Client: The site is a sheet face of greasy side chains, with charged residues around its rim. How does a small helical binder cover such a surface and still satisfy the polar groups?

The target is a bacterial adenine-specific methyltransferase: MKTELTLNVLQTMNTQEYEDIRAAGSDERRELTHAVMRELDAPDNWTMNGEYGSEFGGFFPVQVRFTPAHERFHLALCSPGDVSQVWVLVLVNAGGEPFAVVQVQRRFAPEAVSHSLALAASLDAQGYSVSDIIHILMAEGSQT

The starting minibinder has 63 residues: MVNEKVNKLIADILKEKPKTYEEYKKIENKHFEKFIKENGDEVDIEEVKAILGIVAYFYFKEQ

Computed backbone of the complex, before any changes:
Amino acid sequence: MKTELTLNVLQTMNTQEYEDIRAAGSDERRELTHAVMRELDAPDNWTMNGEYGSEFGGFFPVQVRFTPAHERFHLALCSPGDVSQVWVLVLVNAGGEPFAVVQVQRRFAPEAVSHSLALAASLDAQGYSVSDIIHILMAEGSQT
Amino acid sequence: MVNEKVNKLIADILKEKPKTYEEYKKIENKHFEKFIKENGDEVDIEEVKAILGIVAYFYFKEQ
């Protein structure tokens, strides 16, 4: 029996499970992405979209992008993959700068992701710069 | 903090503005070797490697 693609597999992947996910069709990867998205709360007026990363330095089966309405930056949650044993939340400015890792999780903790997103949205609405948002999120990530 | 040091590593790589993935890997390896010599006992090396893979993805996908 081929490995069933479930959210738990992302956390515990062995080499064979990784290759099965890499070989999986787009429908299977989309379902896995939706399973991750169902655990997350996007801030009001932000969009939440699934994407896939399979070029330039590795494969991670799930990426979820969180974009404010103004689109001047976004956050992306990247699942464990062939080059990662952790979940990573990054902040990317439009045009790619600044770029920063703001949260790292050794186990999927969707509440911490949703908390960081809510904080980022609150700070953005208050007019904080992207650099200040990054620093504040990093401080919160270190505490949790 | 570990995140601050890793984000500086990322910035140092991207300042060189690699144009291809092959060029990126050369620049990445250079900065990674220096980073590990200076910070290796304070960081999870495999975690840093994983983050650098994600950086390459966003850099080339976003331009």

Consultant: It starts by laying helices 1 and 3 against the site. Each round edits the best design so far, called the parent. All structures and effects on binding here are computed estimates, untested by experiment.

Client: What comes of I to L at position 54, K to R at 61 and E to S at 62?

Consultant: In helix 3, I54 rests on target F60, C78 and V88, K61 grazes target E51, and E62 pairs with target R65. The variant ranks worse and has no reliable pose. Altered branching or the missing acid could be responsible.

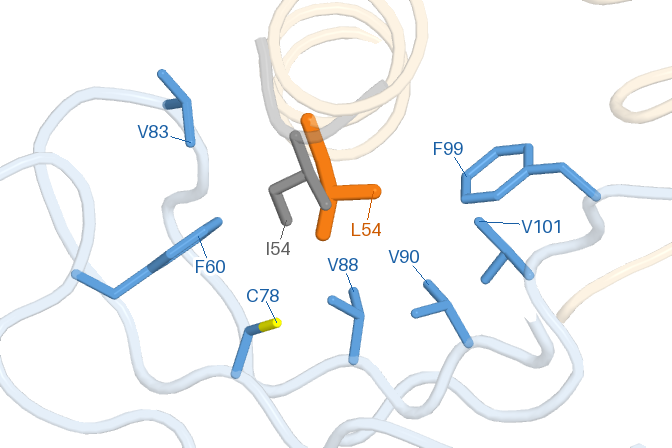
I to L at position 54, with the old side chain gray, the new one orange, and target residues including F60, C78 and V88 blue. Here and below, any dashes link polar atoms that lie close in one sampled model; the text goes by what most predictions agree on, which may be fewer bonds.

Client: And F to P at position 60?

Consultant: The binder's F60, in helix 3, lies against target F56. Proline is inferior by the score, and the binder's placement becomes uncertain. It removes an aromatic contact and probably disturbs the helix.

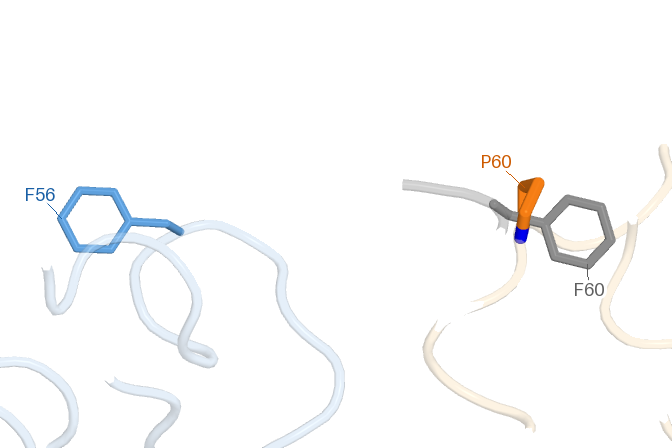
F to P at position 60, beside target F56.

Client: How about Y to F at position 21, F to M at 58 and F to E at 60?

Consultant: Y21 in helix 2 touches target F56 and G57, and binder F60 shares that F56. F58 sits among target Q63, A76, C78, V90, V92 and F99. This round ranks worse, with no dependable pose. Losing the well-enclosed ring at 58 is one plausible cause.

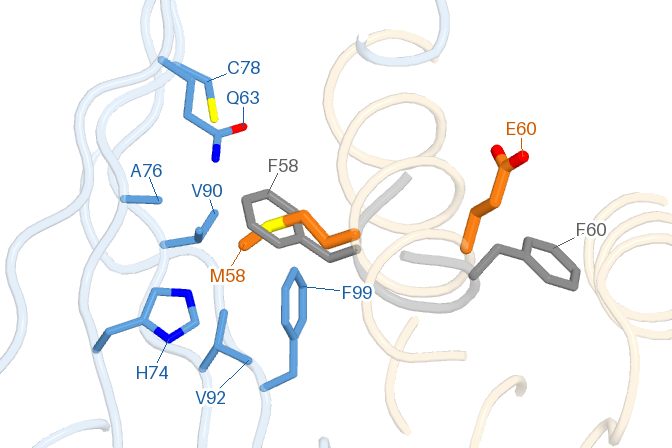
F to M at position 58 and F to E at 60, with target A76, C78, V90, V92 and F99.

Client: What about L to M at position 14, E to K at 46 and Y to W at 59?

Consultant: L14 is in helix 1, the others in helix 3, and none holds a steady target contact. The set is predicted to stabilize the complex and becomes the parent. W59 now leans on target E97, M14 brushes it, and K46 skims target V83. Binder D44 loses its salt bridge to target R106, and Y57 leaves target G53. Wider coverage of the rim may outweigh those losses, though no single edit can be credited.

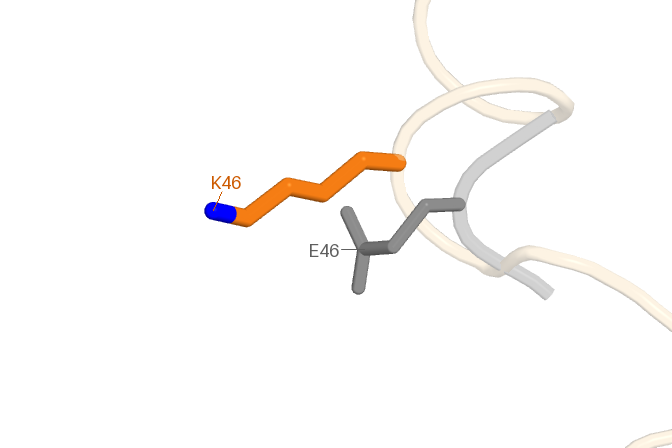
E to K at position 46, with no target residue near enough to draw.

Client: Suppose we take Y to V at position 21, Y to D at 57 and E to L at 62?

Consultant: In this parent, Y21 touches target F56, Y57 meets target S54 and F60, and E62 pairs with target R65. The result is inferior by the score. V21 keeps its partner, D57 keeps target F60 and hydrogen-bonds to S54, and L62 reaches target V92. These contacts may not repay two lost rings and a salt bridge.

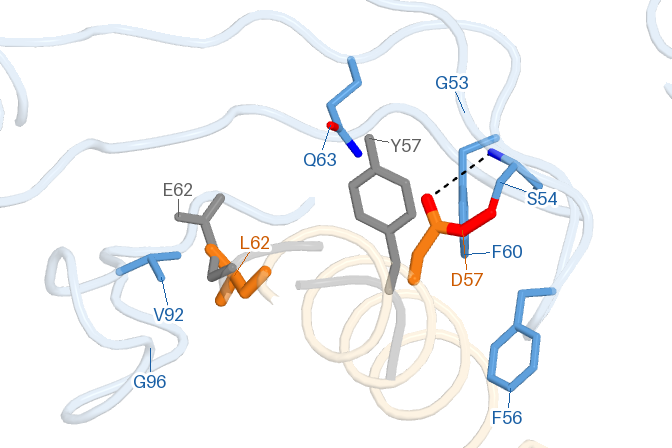
Y to D at position 57 and E to L at 62, near target S54, F60 and V92.

Client: What does E to Y at position 47 do?

Consultant: E47, in helix 3, touches target V86 and forms a salt bridge with target R106. The edit is predicted to destabilize the complex. Tyrosine keeps V86 but loses the bridge, while binder M14, I51 and W59 gain packing on target E97, V101 and G96. The charge pair seems to be worth more.

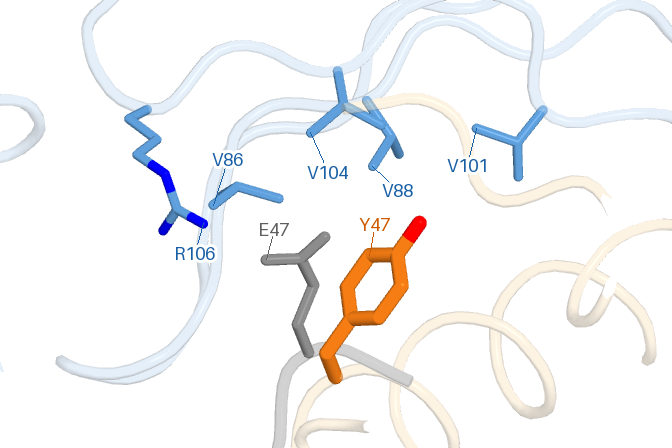
E to Y at position 47, near target V86 and R106.

Client: And G to W at position 53, V to K at 55 and F to S at 58?

Consultant: Along helix 3, G53 grazes target F59, V55 touches target F99, and F58 covers the sheet. The variant ranks far worse and cannot be placed with confidence. A charge and a small polar group probably suit this greasy face poorly.

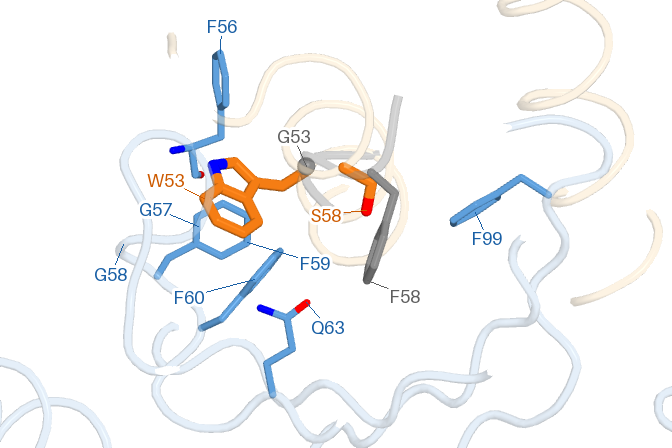
F to S at position 58 and G to W at 53, overlaid on the parent's pose, with target F59, F60 and F99.

Client: What follows from N to K at position 7, E to K at 47 and Y to F at 57?

Consultant: N7, in helix 1, contacts target A100, V101 and M138 and hydrogen-bonds to the V101 backbone. E47 meets target V86 and R106, and Y57 meets target S54 and F60. This set is far inferior by the score, with no trustworthy pose. Lysine at 47 may repel R106, and the backbone bond is probably lost.

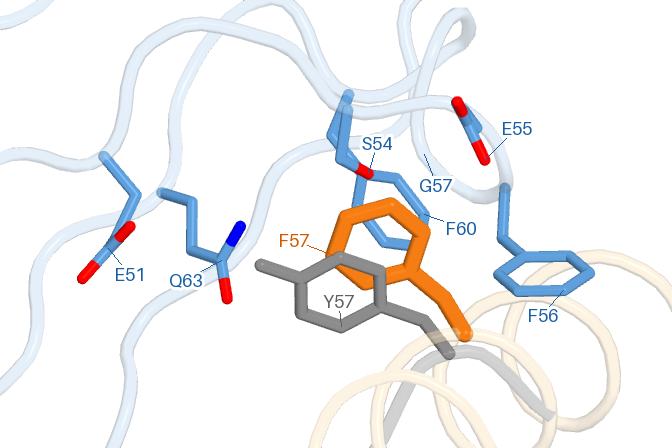
Y to F at position 57, overlaid on the parent's pose, near target S54, F60 and Q63.

Client: How do N to F at position 7, I to F at 51 and E to H at 62 fare?

Consultant: N7 holds that backbone bond, I51 in helix 3 lightly meets target V88 and V101, and E62 pairs with target R65. The edits are predicted to destabilize the complex greatly, and no clear pose emerges. Two polar anchors are replaced, and a ring at 51 might crowd the sheet.

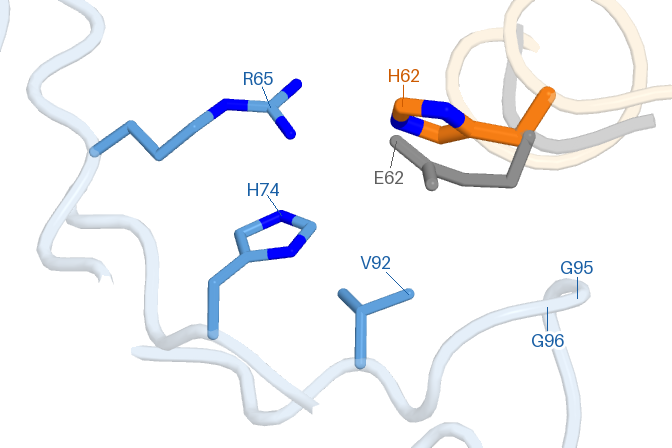
E to H at position 62, overlaid on the parent's pose, near target R65 and G96.

Client: What of N to Q at position 3, G to P at 53 and F to A at 58?

Consultant: N3 in helix 1 has no steady partner, G53 grazes target F59, and F58 spans target residues including V90, V92 and F99. The design ranks far worse, its placement unresolved. Alanine would leave much of the ring's space empty, a likely cause, though this round cannot separate the edits.

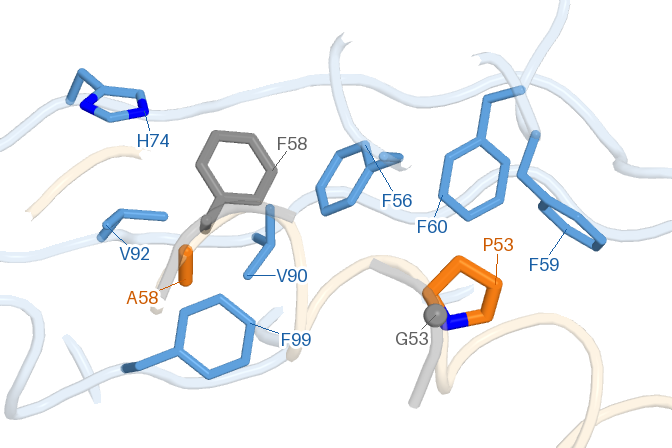
F to A at position 58 and G to P at 53, with target F59, V90, V92 and F99.

Client: And N to F at position 3, E to K at 42 and L to F at 52?

Consultant: None of these steadily touches the target. The variant is inferior by the score. F3 spreads over target V102, Q103, V104, M138 and G141, and Y57 regains target G53, while K42 and F52 in helix 3 find no partner. The contacts don't explain the decline.

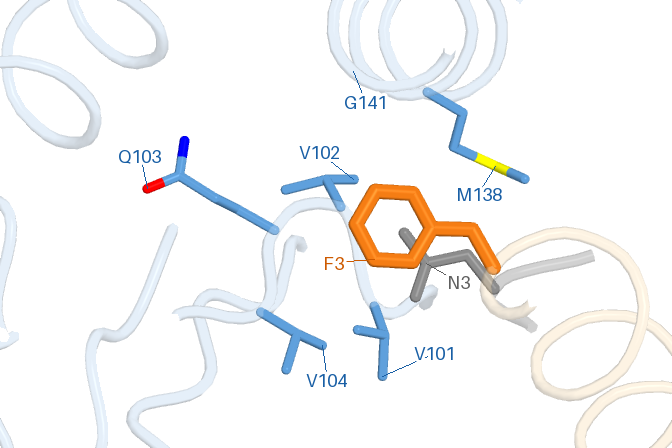
N to F at position 3, by target V102, V104 and M138.

Client: What happens with I to L at position 10?

Consultant: I10, in helix 1, rests on target F99. Leucine ranks far worse, leaving no credible pose. The two are isomers, so the fit against F99, or within the binder, probably depends on branching.

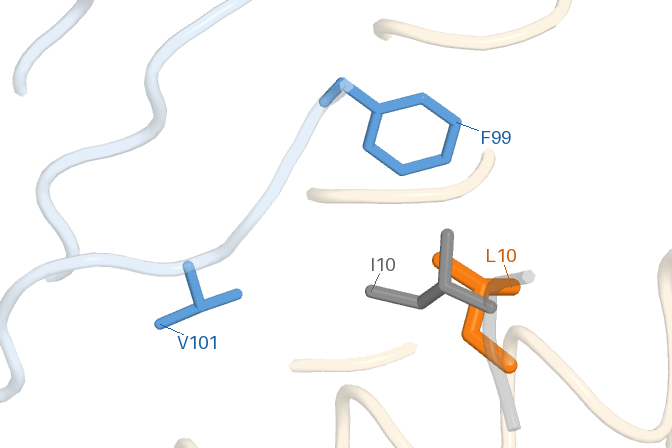
I to L at position 10, beside target F99 and V101.

Client: And I to E at position 54?

Consultant: I54 sits on target F60, C78 and V88. Glutamate is predicted to destabilize the complex. It keeps F60 and V88 but loses C78; binder I51 gains target V104, and Y21 leaves target F56. Burying an acid among nonpolar groups likely costs too much hydration.

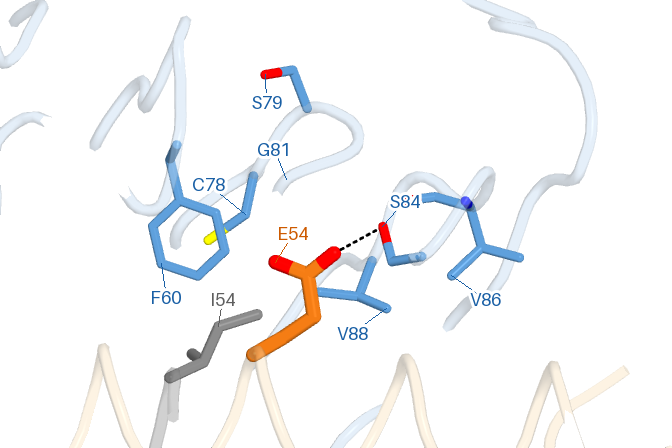
I to E at position 54, among target F60, C78 and V88.

Client: How does G to P at position 53 do alone?

Consultant: G53 only skims target F59. Proline is superior by the score and joins the parent. It lightly touches target G57 and F60, and binder D44 recovers its salt bridge with target R106. Proline often disrupts helices, but here its rigidity may set helix 3 favorably. That also points the earlier decline toward the alanine at 58.

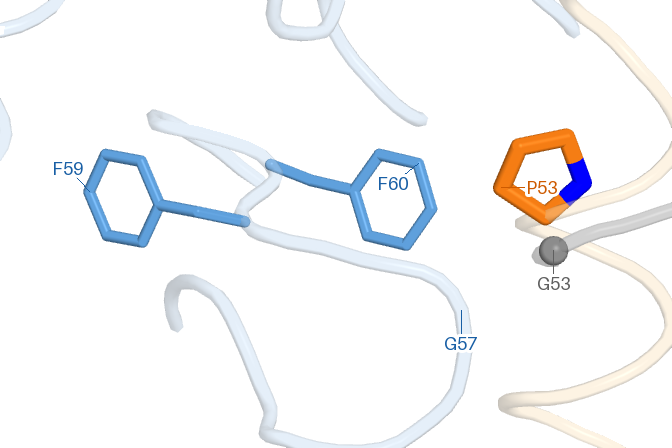
G to P at position 53, near target G57, F59 and F60.

Client: What about E to S at position 4, I to K at 54 and Y to F at 57?

Consultant: E4 in helix 1 touches target M138, I54 occupies its greasy patch, and Y57 now meets target F60 and Q63. This round ranks far worse, without a reliable pose. Charge at 54 is a reasonable suspect, given the glutamate result.

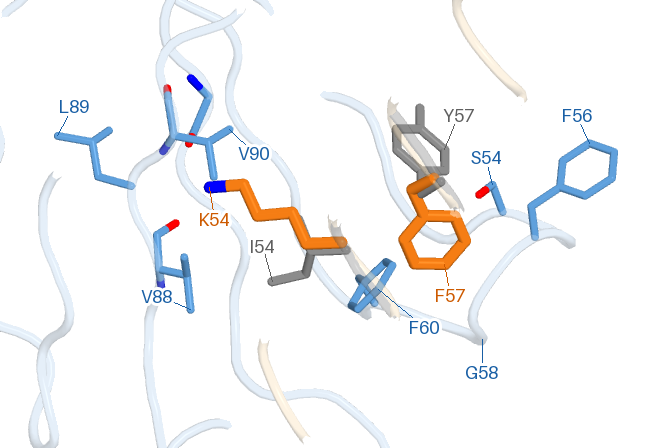
I to K at position 54 and Y to F at 57, overlaid on the parent's pose, with target F60, V88 and V90.

Client: And V to I at position 43, L to F at 52 and P to K at 53?

Consultant: In helix 3, V43 and L52 lack steady partners, while P53 brushes target G57 and F60. The set is far inferior by the score. K53 reaches target F59 and V83 and pairs with target D82, but I43 and F52 stay unengaged. Binder M1 loses target S142, and V2 loses target V102 and Q103. Giving up proline's rigidity or adding bulk at 52 may outweigh the new salt bridge.

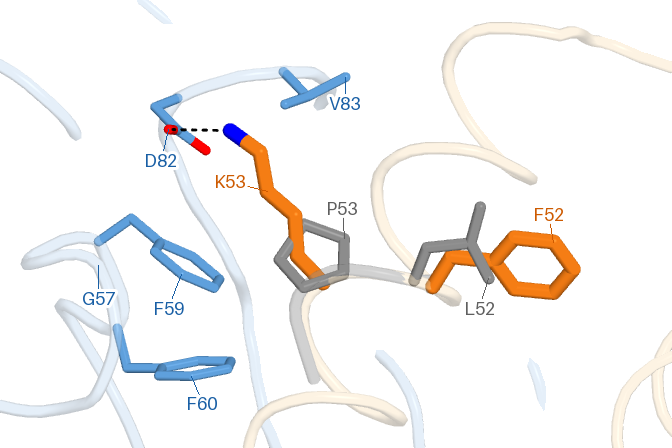
P to K at position 53 and L to F at 52, with target F59, D82 and V83.

Client: What comes of N to Q at position 3, K to E at 8 and E to K at 16?

Consultant: All lie in helix 1 without steady target contacts. The combination ranks far better and is carried forward. Q3 lies against target V104 and hydrogen-bonds to the backbone of target M138. Binder I10, M14 and A50 gain target A100, P98 and P80, although M1 and V2 lose the same contacts as in the previous round. Glutamine's extra reach may secure the helix end, but E8 and K16, still without partners, could help through the binder's own charge balance.

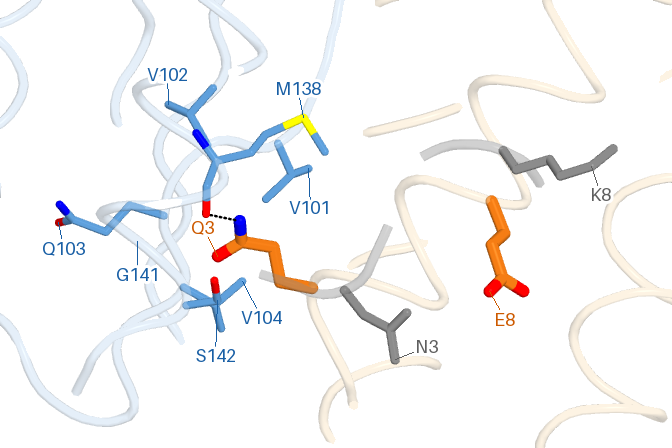
N to Q at position 3 and K to E at 8, with target V104, M138 and G141.

Client: Which design is best overall?

Consultant: That one, which ranks far better than the start and has a confidently predicted interface. It carries Q3, E8, M14, K16, K46, P53 and W59.

Its sequence is: MVQEKVNELIADIMKKKPKTYEEYKKIENKHFEKFIKENGDEVDIKEVKAILPIVAYFWFKEQ

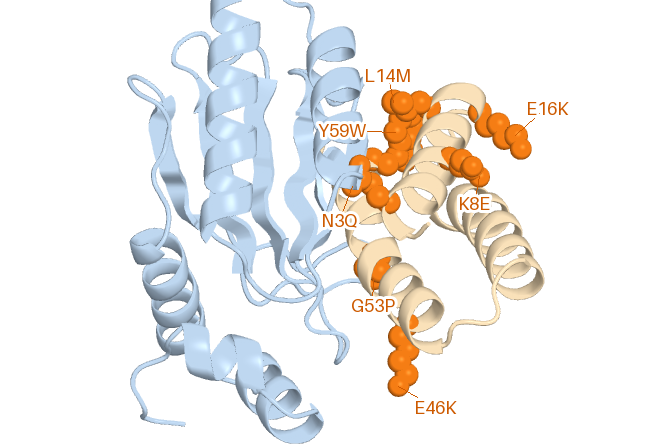
The whole final complex, with the target pale blue, the binder pale orange, and side chains that differ from the start as orange spheres.

Client: So what does this target want from a binder?

Consultant: The predictions favor a closely fitted nonpolar center: binder I51, I54, V55 and the F58 ring over the sheet, with I10, M14 and W59 around target F99. They favor amides at binder positions 3 and 7 for bonding to the target backbone, and proline at 53. At the rim they favor matched charges, with binder D44 and E47 facing target R106, E62 facing target R65, and K17 and K61 facing target E97 and E55.

Single edits argue against an acid at 54, tyrosine at 47, proline at 60 and even leucine at 10. Combined edits suggest, less firmly, keeping N7, Y57, F58 and E62. Added contacts alone, whether from a large ring or a new salt bridge, do not ensure better predicted binding.